# Reading a nanobody interface on an archaeal TIGR04076 family protein

The starting design is a nanobody that sets its three CDR loops and part of its framework against a largely helical face of the target, an archaeal TIGR04076 family protein.

Target: MTKLKITVIKTFSPEDVFGHEMKYPNGKVVTQCDHSGLSEGTEWVVENLAKPENFCGWAWHDLYKDMCILSFGGDHFWSEPGVTYTACSDGMRPVSFKLERLKET

Starting design: EVQLQESGGGLVQAGGSLRLSCAASGSIANAFAMGWYRQAPGKQREVVAVILFDGDTMYVDSVKGRFTISRDNAKNTVYLQMNSLKPEDTAVYYCNVALLSDEFKEEWGKGTLVTVSS

Numbering is sequential along each chain, with no antibody scheme. In CDR1, binder F32 and A33 touch target Y64, and F32 also meets target H61. In CDR2, V50, L52 and M58 cover target Y64, K65, C68, I69 and F72 between them, while D54 and D56 form salt bridges with target K65. In CDR3, L100 lies against target W58 and H61, and F104 against target K51, G57 and W60. Framework R45 and V47 make backbone hydrogen bonds to target N48.

Every structure here is modelled, and every verdict on binding is a prediction from those models, with nothing measured. Substitutions are always in the binder, and each mutant is compared with the working design, the best so far.

## 1. F32S and L100M

Q: What is the predicted effect of F32S with L100M on binding?

A: Negative. S32 hydrogen-bonds to target H61 but loses the ring's contact with target Y64, while M100 keeps leucine's partners. Binder D102 gains a backbone hydrogen bond to target G57, and F104 reaches target H61 and Y64. These gains may not repay the lost aromatic packing, though neither substitution is tested alone.

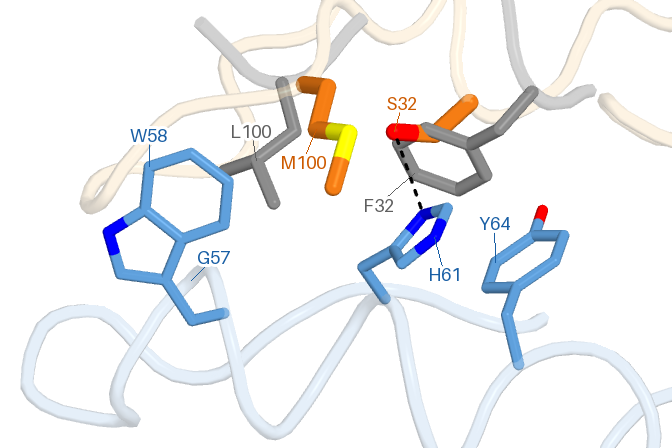
F32S and L100M near target G57, W58, H61 and Y64, with old side chains gray, new ones orange and target residues blue. Dashes in these pictures mark polar contacts in a single prediction; the text goes by what most predictions agree on, which may be fewer bonds.

## 2. F53S

Q: How does F53S rate for predicted binding?

A: Beneficial, most likely. Neither side chain at this CDR2 position holds a steady contact with the target, so the contacts do not explain the gain. F53S enters the working design.

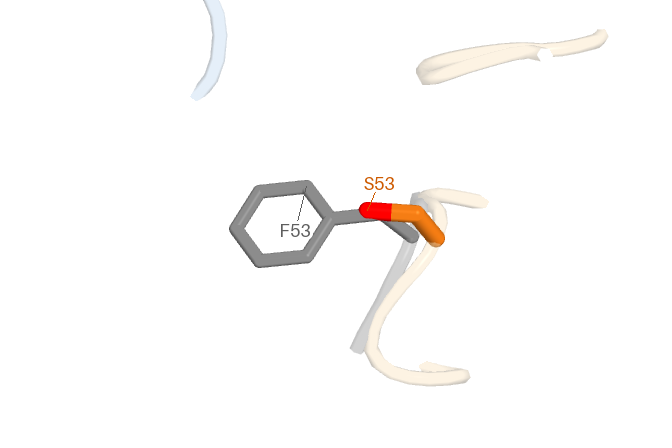
F53S, with no target residue near enough to draw.

## 3. S101A

Q: Is S101A expected to strengthen binding?

A: No, it is probably neutral. Serine and alanine both just graze target W58 from CDR3, so the hydroxyl seems to contribute little. S101 stays.

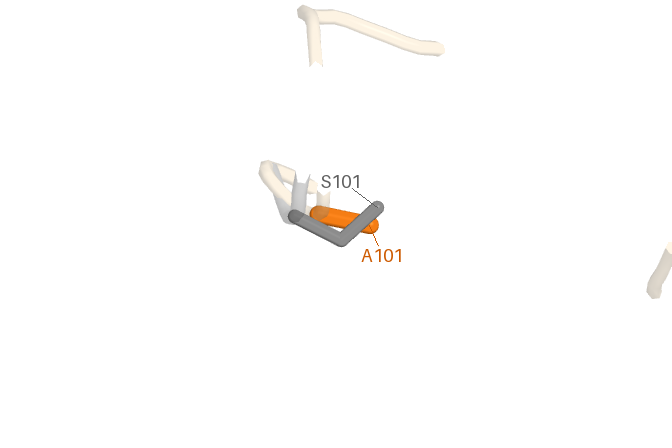
S101A, with no target residue within drawing range.

## 4. F32L and D56Y

Q: Should the mutant with F32L and D56Y be expected to bind worse than the working design?

A: Yes, far worse. The model cannot place it reliably, so its contacts are unknown. It gives up the ring beside target H61 and Y64 and one of the carboxylates paired with target K65. Either loss could matter.

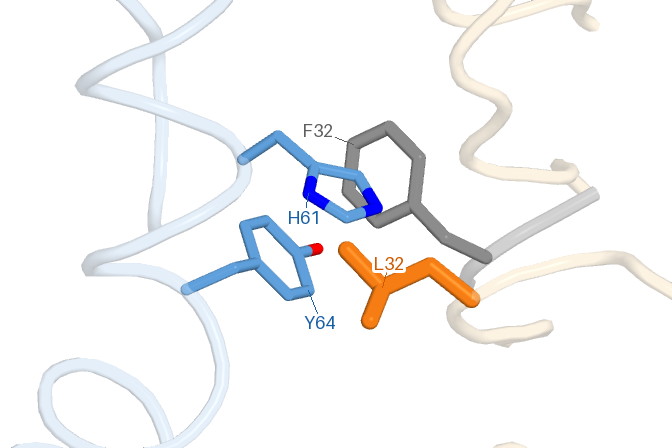
F32L beside target H61 and Y64.

## 5. V50L

Q: Is V50L a predicted improvement or a regression?

A: A regression. Leucine touches target F72 as valine does, and binder D56 and M58 gain packing against target K65. The longer side chain may fit less comfortably, but the contacts show no clear cause.

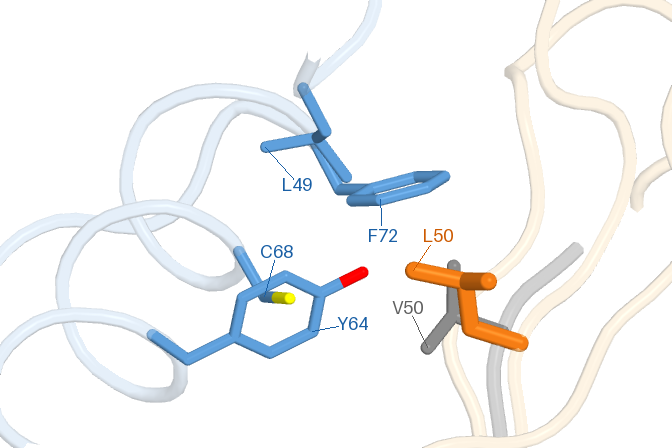
V50L with target L49, Y64, C68 and F72.

## 6. V50Y and L52K

Q: Do V50Y and L52K together tend to improve or spoil modelled binding?

A: They spoil it badly, and no trustworthy binding arrangement emerges. Tyrosine may be too bulky for valine's place by target F72, and lysine brings positive charge to where leucine lies against target Y64 and K65. The two effects cannot be separated.

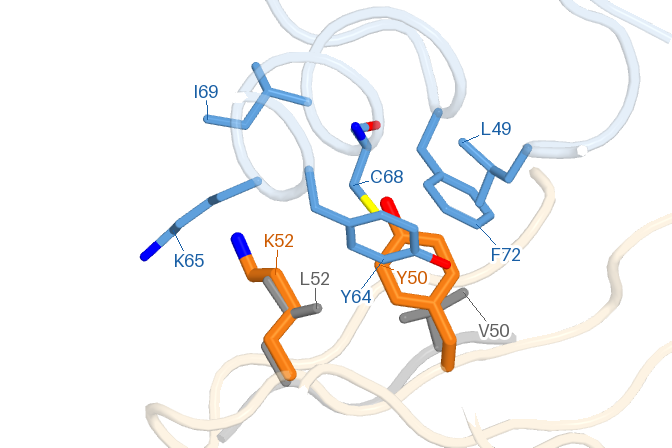
V50Y and L52K laid onto the earlier design's pose, near target Y64, K65, C68 and F72.

## 7. A98M and F104Y

Q: What is the computed effect of A98M with F104Y?

A: Positive. In CDR3, A98 has no lasting contact, whereas M98 reaches target Y64. Y104 keeps phenylalanine's partners, target K51, G57 and W60. Binder V47 trades its hydrogen bond to target N48 for packing on target L49. Methionine plausibly fills unused space, but the credit belongs to the pair, and both are carried forward.

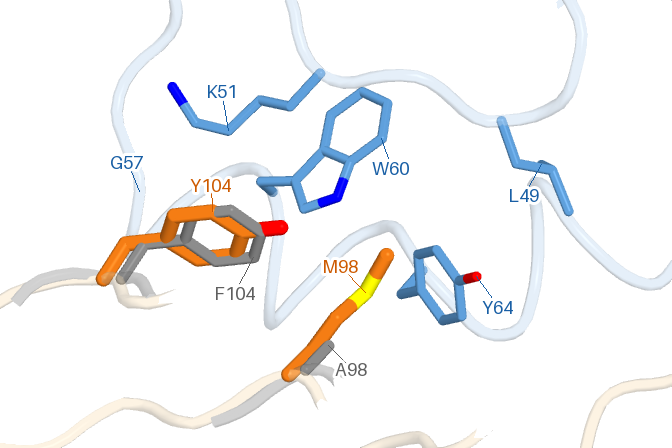
A98M and F104Y with target K51, G57, W60 and Y64.

## 8. Y104V

Q: How would you rate Y104V for expected binding?

A: Harmful, most likely. Tyrosine spans target K51, G57 and W60, while valine touches only G57. The site seems to need the reach and flat face of a ring.

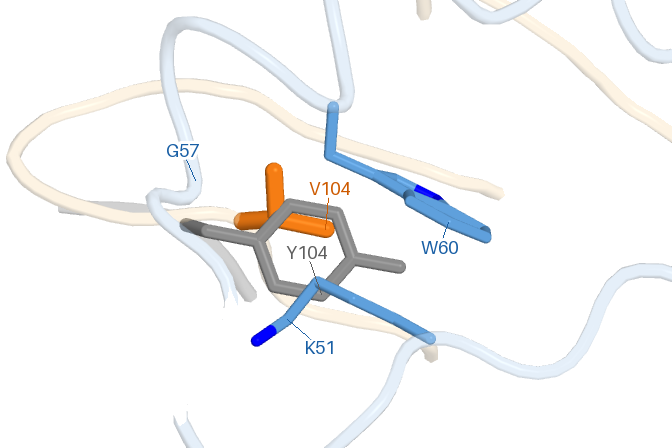
Y104V against target K51, G57 and W60.

## 9. M58F

Q: Is M58F predicted to strengthen binding?

A: Yes, likely. Phenylalanine meets the same target residues as methionine, C68, I69 and F72, although binder V47 loses touch with target L49. A broad, rigid ring probably covers this hydrophobic patch better than a flexible chain. M58F joins the working design.

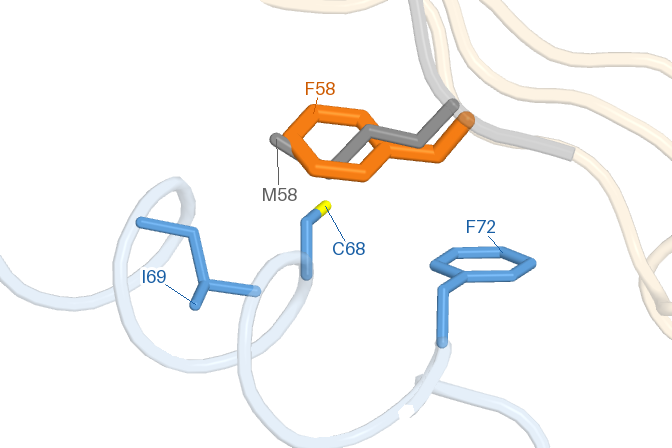
M58F on target C68, I69 and F72.

## 10. L52F

Q: Should we expect L52F to bind worse than the working design?

A: Yes, worse. F52 keeps leucine's contacts with target Y64 and K65 and adds target C68. Binder Y37 gains a hydrogen bond to target Y64, and V47 and V50 gain packing. These additions do not explain the decline, though the ring may strain the fit.

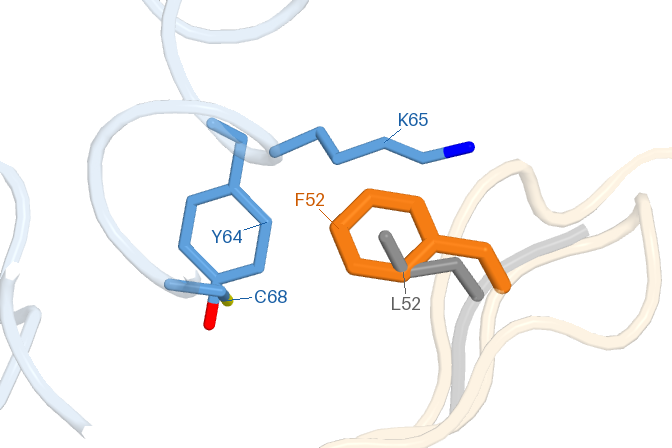
L52F beside target Y64, K65 and C68.

## 11. A33Y

Q: In the model, is A33Y an improvement or a regression?

A: A large regression. Alanine touches only target Y64, and tyrosine adds packing and a hydrogen bond with target W60. But binder M98 loses target Y64, L100 loses target W58, and Y104 trades target K51 for W58 and H61. The large ring appears to disturb the seating of CDR3.

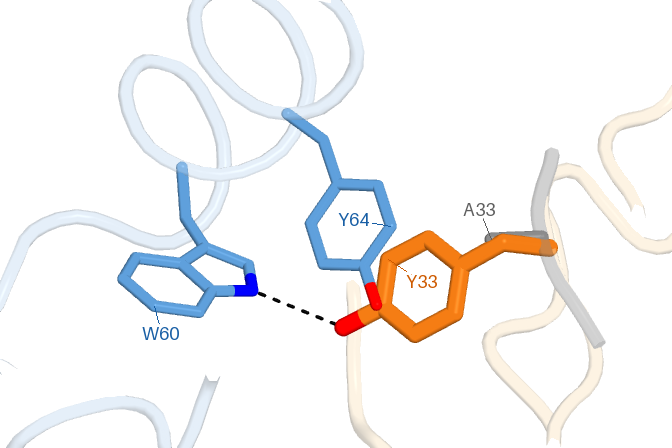
A33Y near target W60 and Y64.

## 12. Y59I

Q: Does Y59I tend to improve or spoil predicted binding?

A: It seems to do neither. Both side chains merely brush target F72 from CDR2, and a new contact between binder V50 and target C68 brings no evident benefit. Y59 stays.

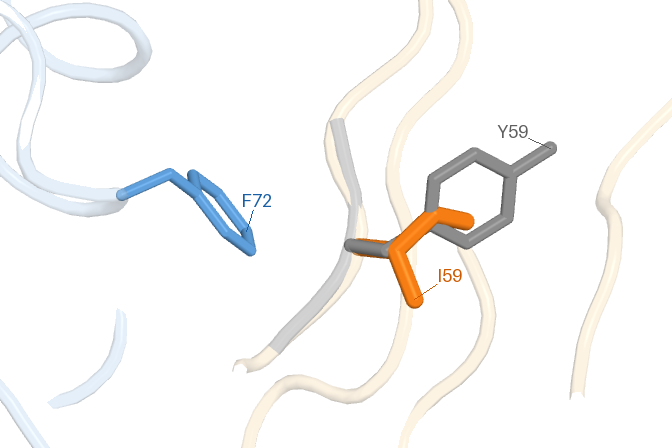
Y59I near target F72.

## 13. F32Y and F58L

Q: How are F32Y and F58L together predicted to affect binding?

A: Negatively, and strongly so. Y32 still meets target H61 and Y64, while L58 keeps target C68 and F72 but loses I69. Poorer coverage of that patch is a plausible cause, though the added hydroxyl at 32 may also cost something.

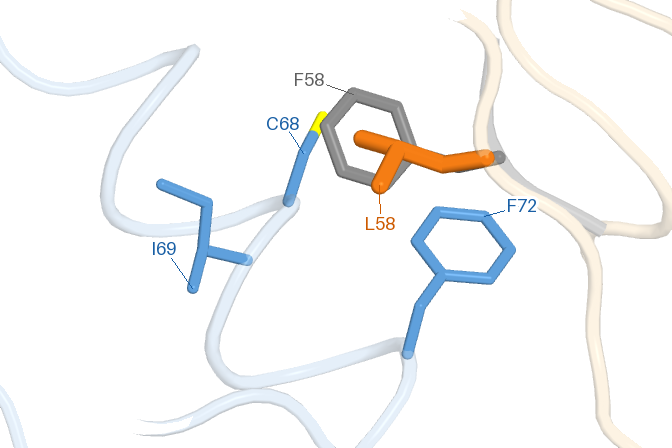
F58L with target C68, I69 and F72.

## 14. A33F

Q: How does A33F rate for modelled binding?

A: Very harmful, most likely. F33 still touches target Y64, and binder Y37 gains a hydrogen bond to the backbone of target N48. As with tyrosine, however, M98 loses target Y64 and L100 loses target W58. The repeat suggests that bulk is the problem, with or without a hydroxyl.

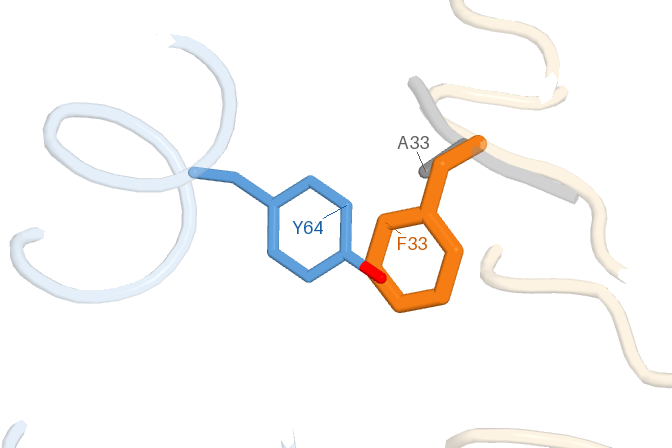
A33F beside target Y64.

## 15. D102N and Y104P

Q: Are D102N and Y104P together expected to strengthen binding?

A: No, they probably weaken it. Position 102 only skims target W58 either way. Proline, like valine earlier, keeps target G57 but loses K51 and W60, which makes the missing aromatic ring the likelier cause.

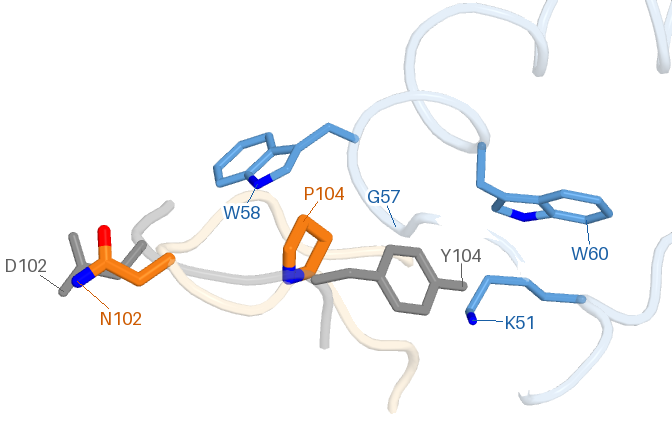
D102N and Y104P with target K51, G57, W58 and W60.

## 16. L52F and F58M

Q: Should L52F with F58M bind worse than the working design, according to the model?

A: Yes, much worse. F52 again adds target C68, and M58 adds target K65 to the ring's former partners. Binder V47 and D56 also gain packing. Yet mutants 9 and 10 favor F58 and L52 separately, so two penalties probably combine despite the extra contacts.

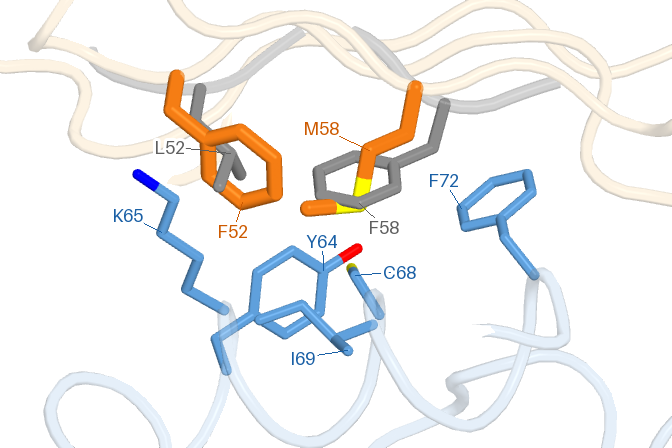
L52F and F58M along target Y64, K65, C68, I69 and F72.

## 17. F58E

Q: For computed binding, is F58E an improvement or a regression?

A: A regression. Glutamate retains target F72 but loses C68 and I69, and it forms no salt bridge with target K65. A carboxylate is probably a poor match for this nonpolar surface.

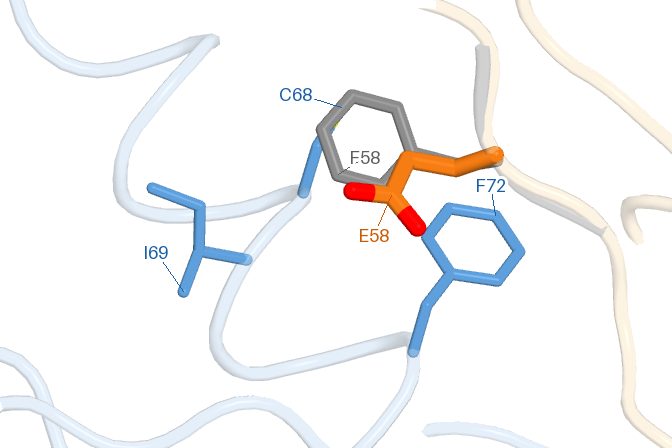
F58E facing target C68, I69 and F72.

## 18. D102K

Q: Is D102K predicted to improve or spoil binding?

A: Neither, it seems. Lysine, like aspartate, scarcely reaches target W58, so charge appears to matter little at this edge of CDR3. D102 stays.

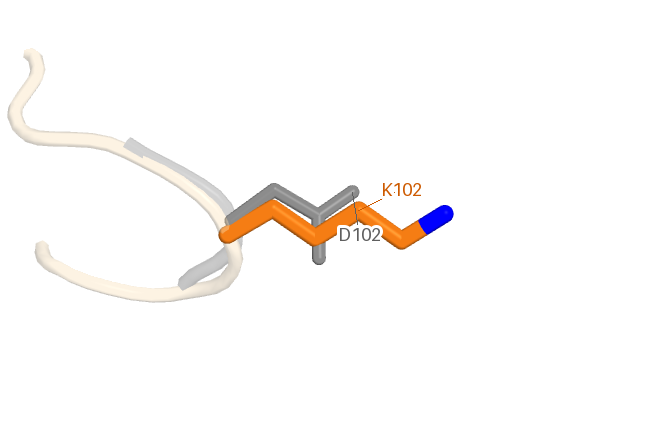
D102K, with no target residue close enough to show.

## What this target wants

The best design overall is mutant 9, carrying F53S, M58F, A98M and F104Y. Its interface is modelled with confidence, and it is predicted to bind far better than the start.

Final design: EVQLQESGGGLVQAGGSLRLSCAASGSIANAFAMGWYRQAPGKQREVVAVILSDGDTFYVDSVKGRFTISRDNAKNTVYLQMNSLKPEDTAVYYCNVMLLSDEYKEEWGKGTLVTVSS

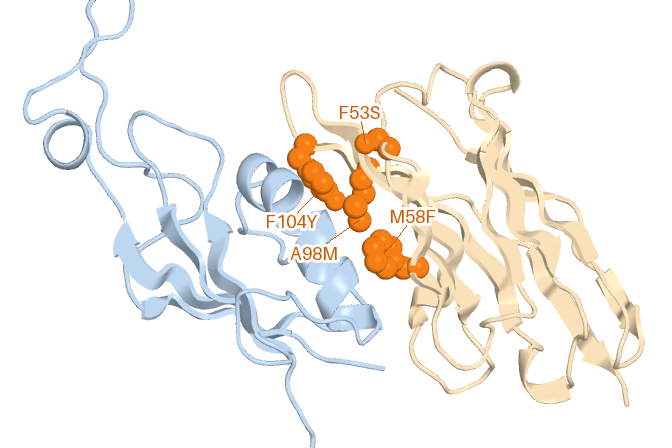
The whole final complex, with the target pale blue, the binder pale orange and side chains that differ from the start as orange spheres.

The predictions favor aromatic rings at two binder positions: phenylalanine at 58, over target C68, I69 and F72, and a ring at 104, across target K51, G57 and W60. Around target Y64 they favor a small A33 and an aliphatic L52, along with M98, which is tested only together with Y104. Compact V50 suits the site by target F72, and serine is preferred at 53 for reasons the contacts do not reveal.

The final design also retains F32 against target H61 and Y64, L100 against target W58 and H61, and the salt bridges from D54 and D56 to target K65, though none is changed alone. Binder positions 59, 101 and 102 tolerate the substitutions tried.

The models argue against rings at 33, extra bulk at 50 or 52, a carboxylate at 58, and short side chains at 104. Several mutants gain contacts yet fare worse, so a new contact is best judged by what it does to the packing already there.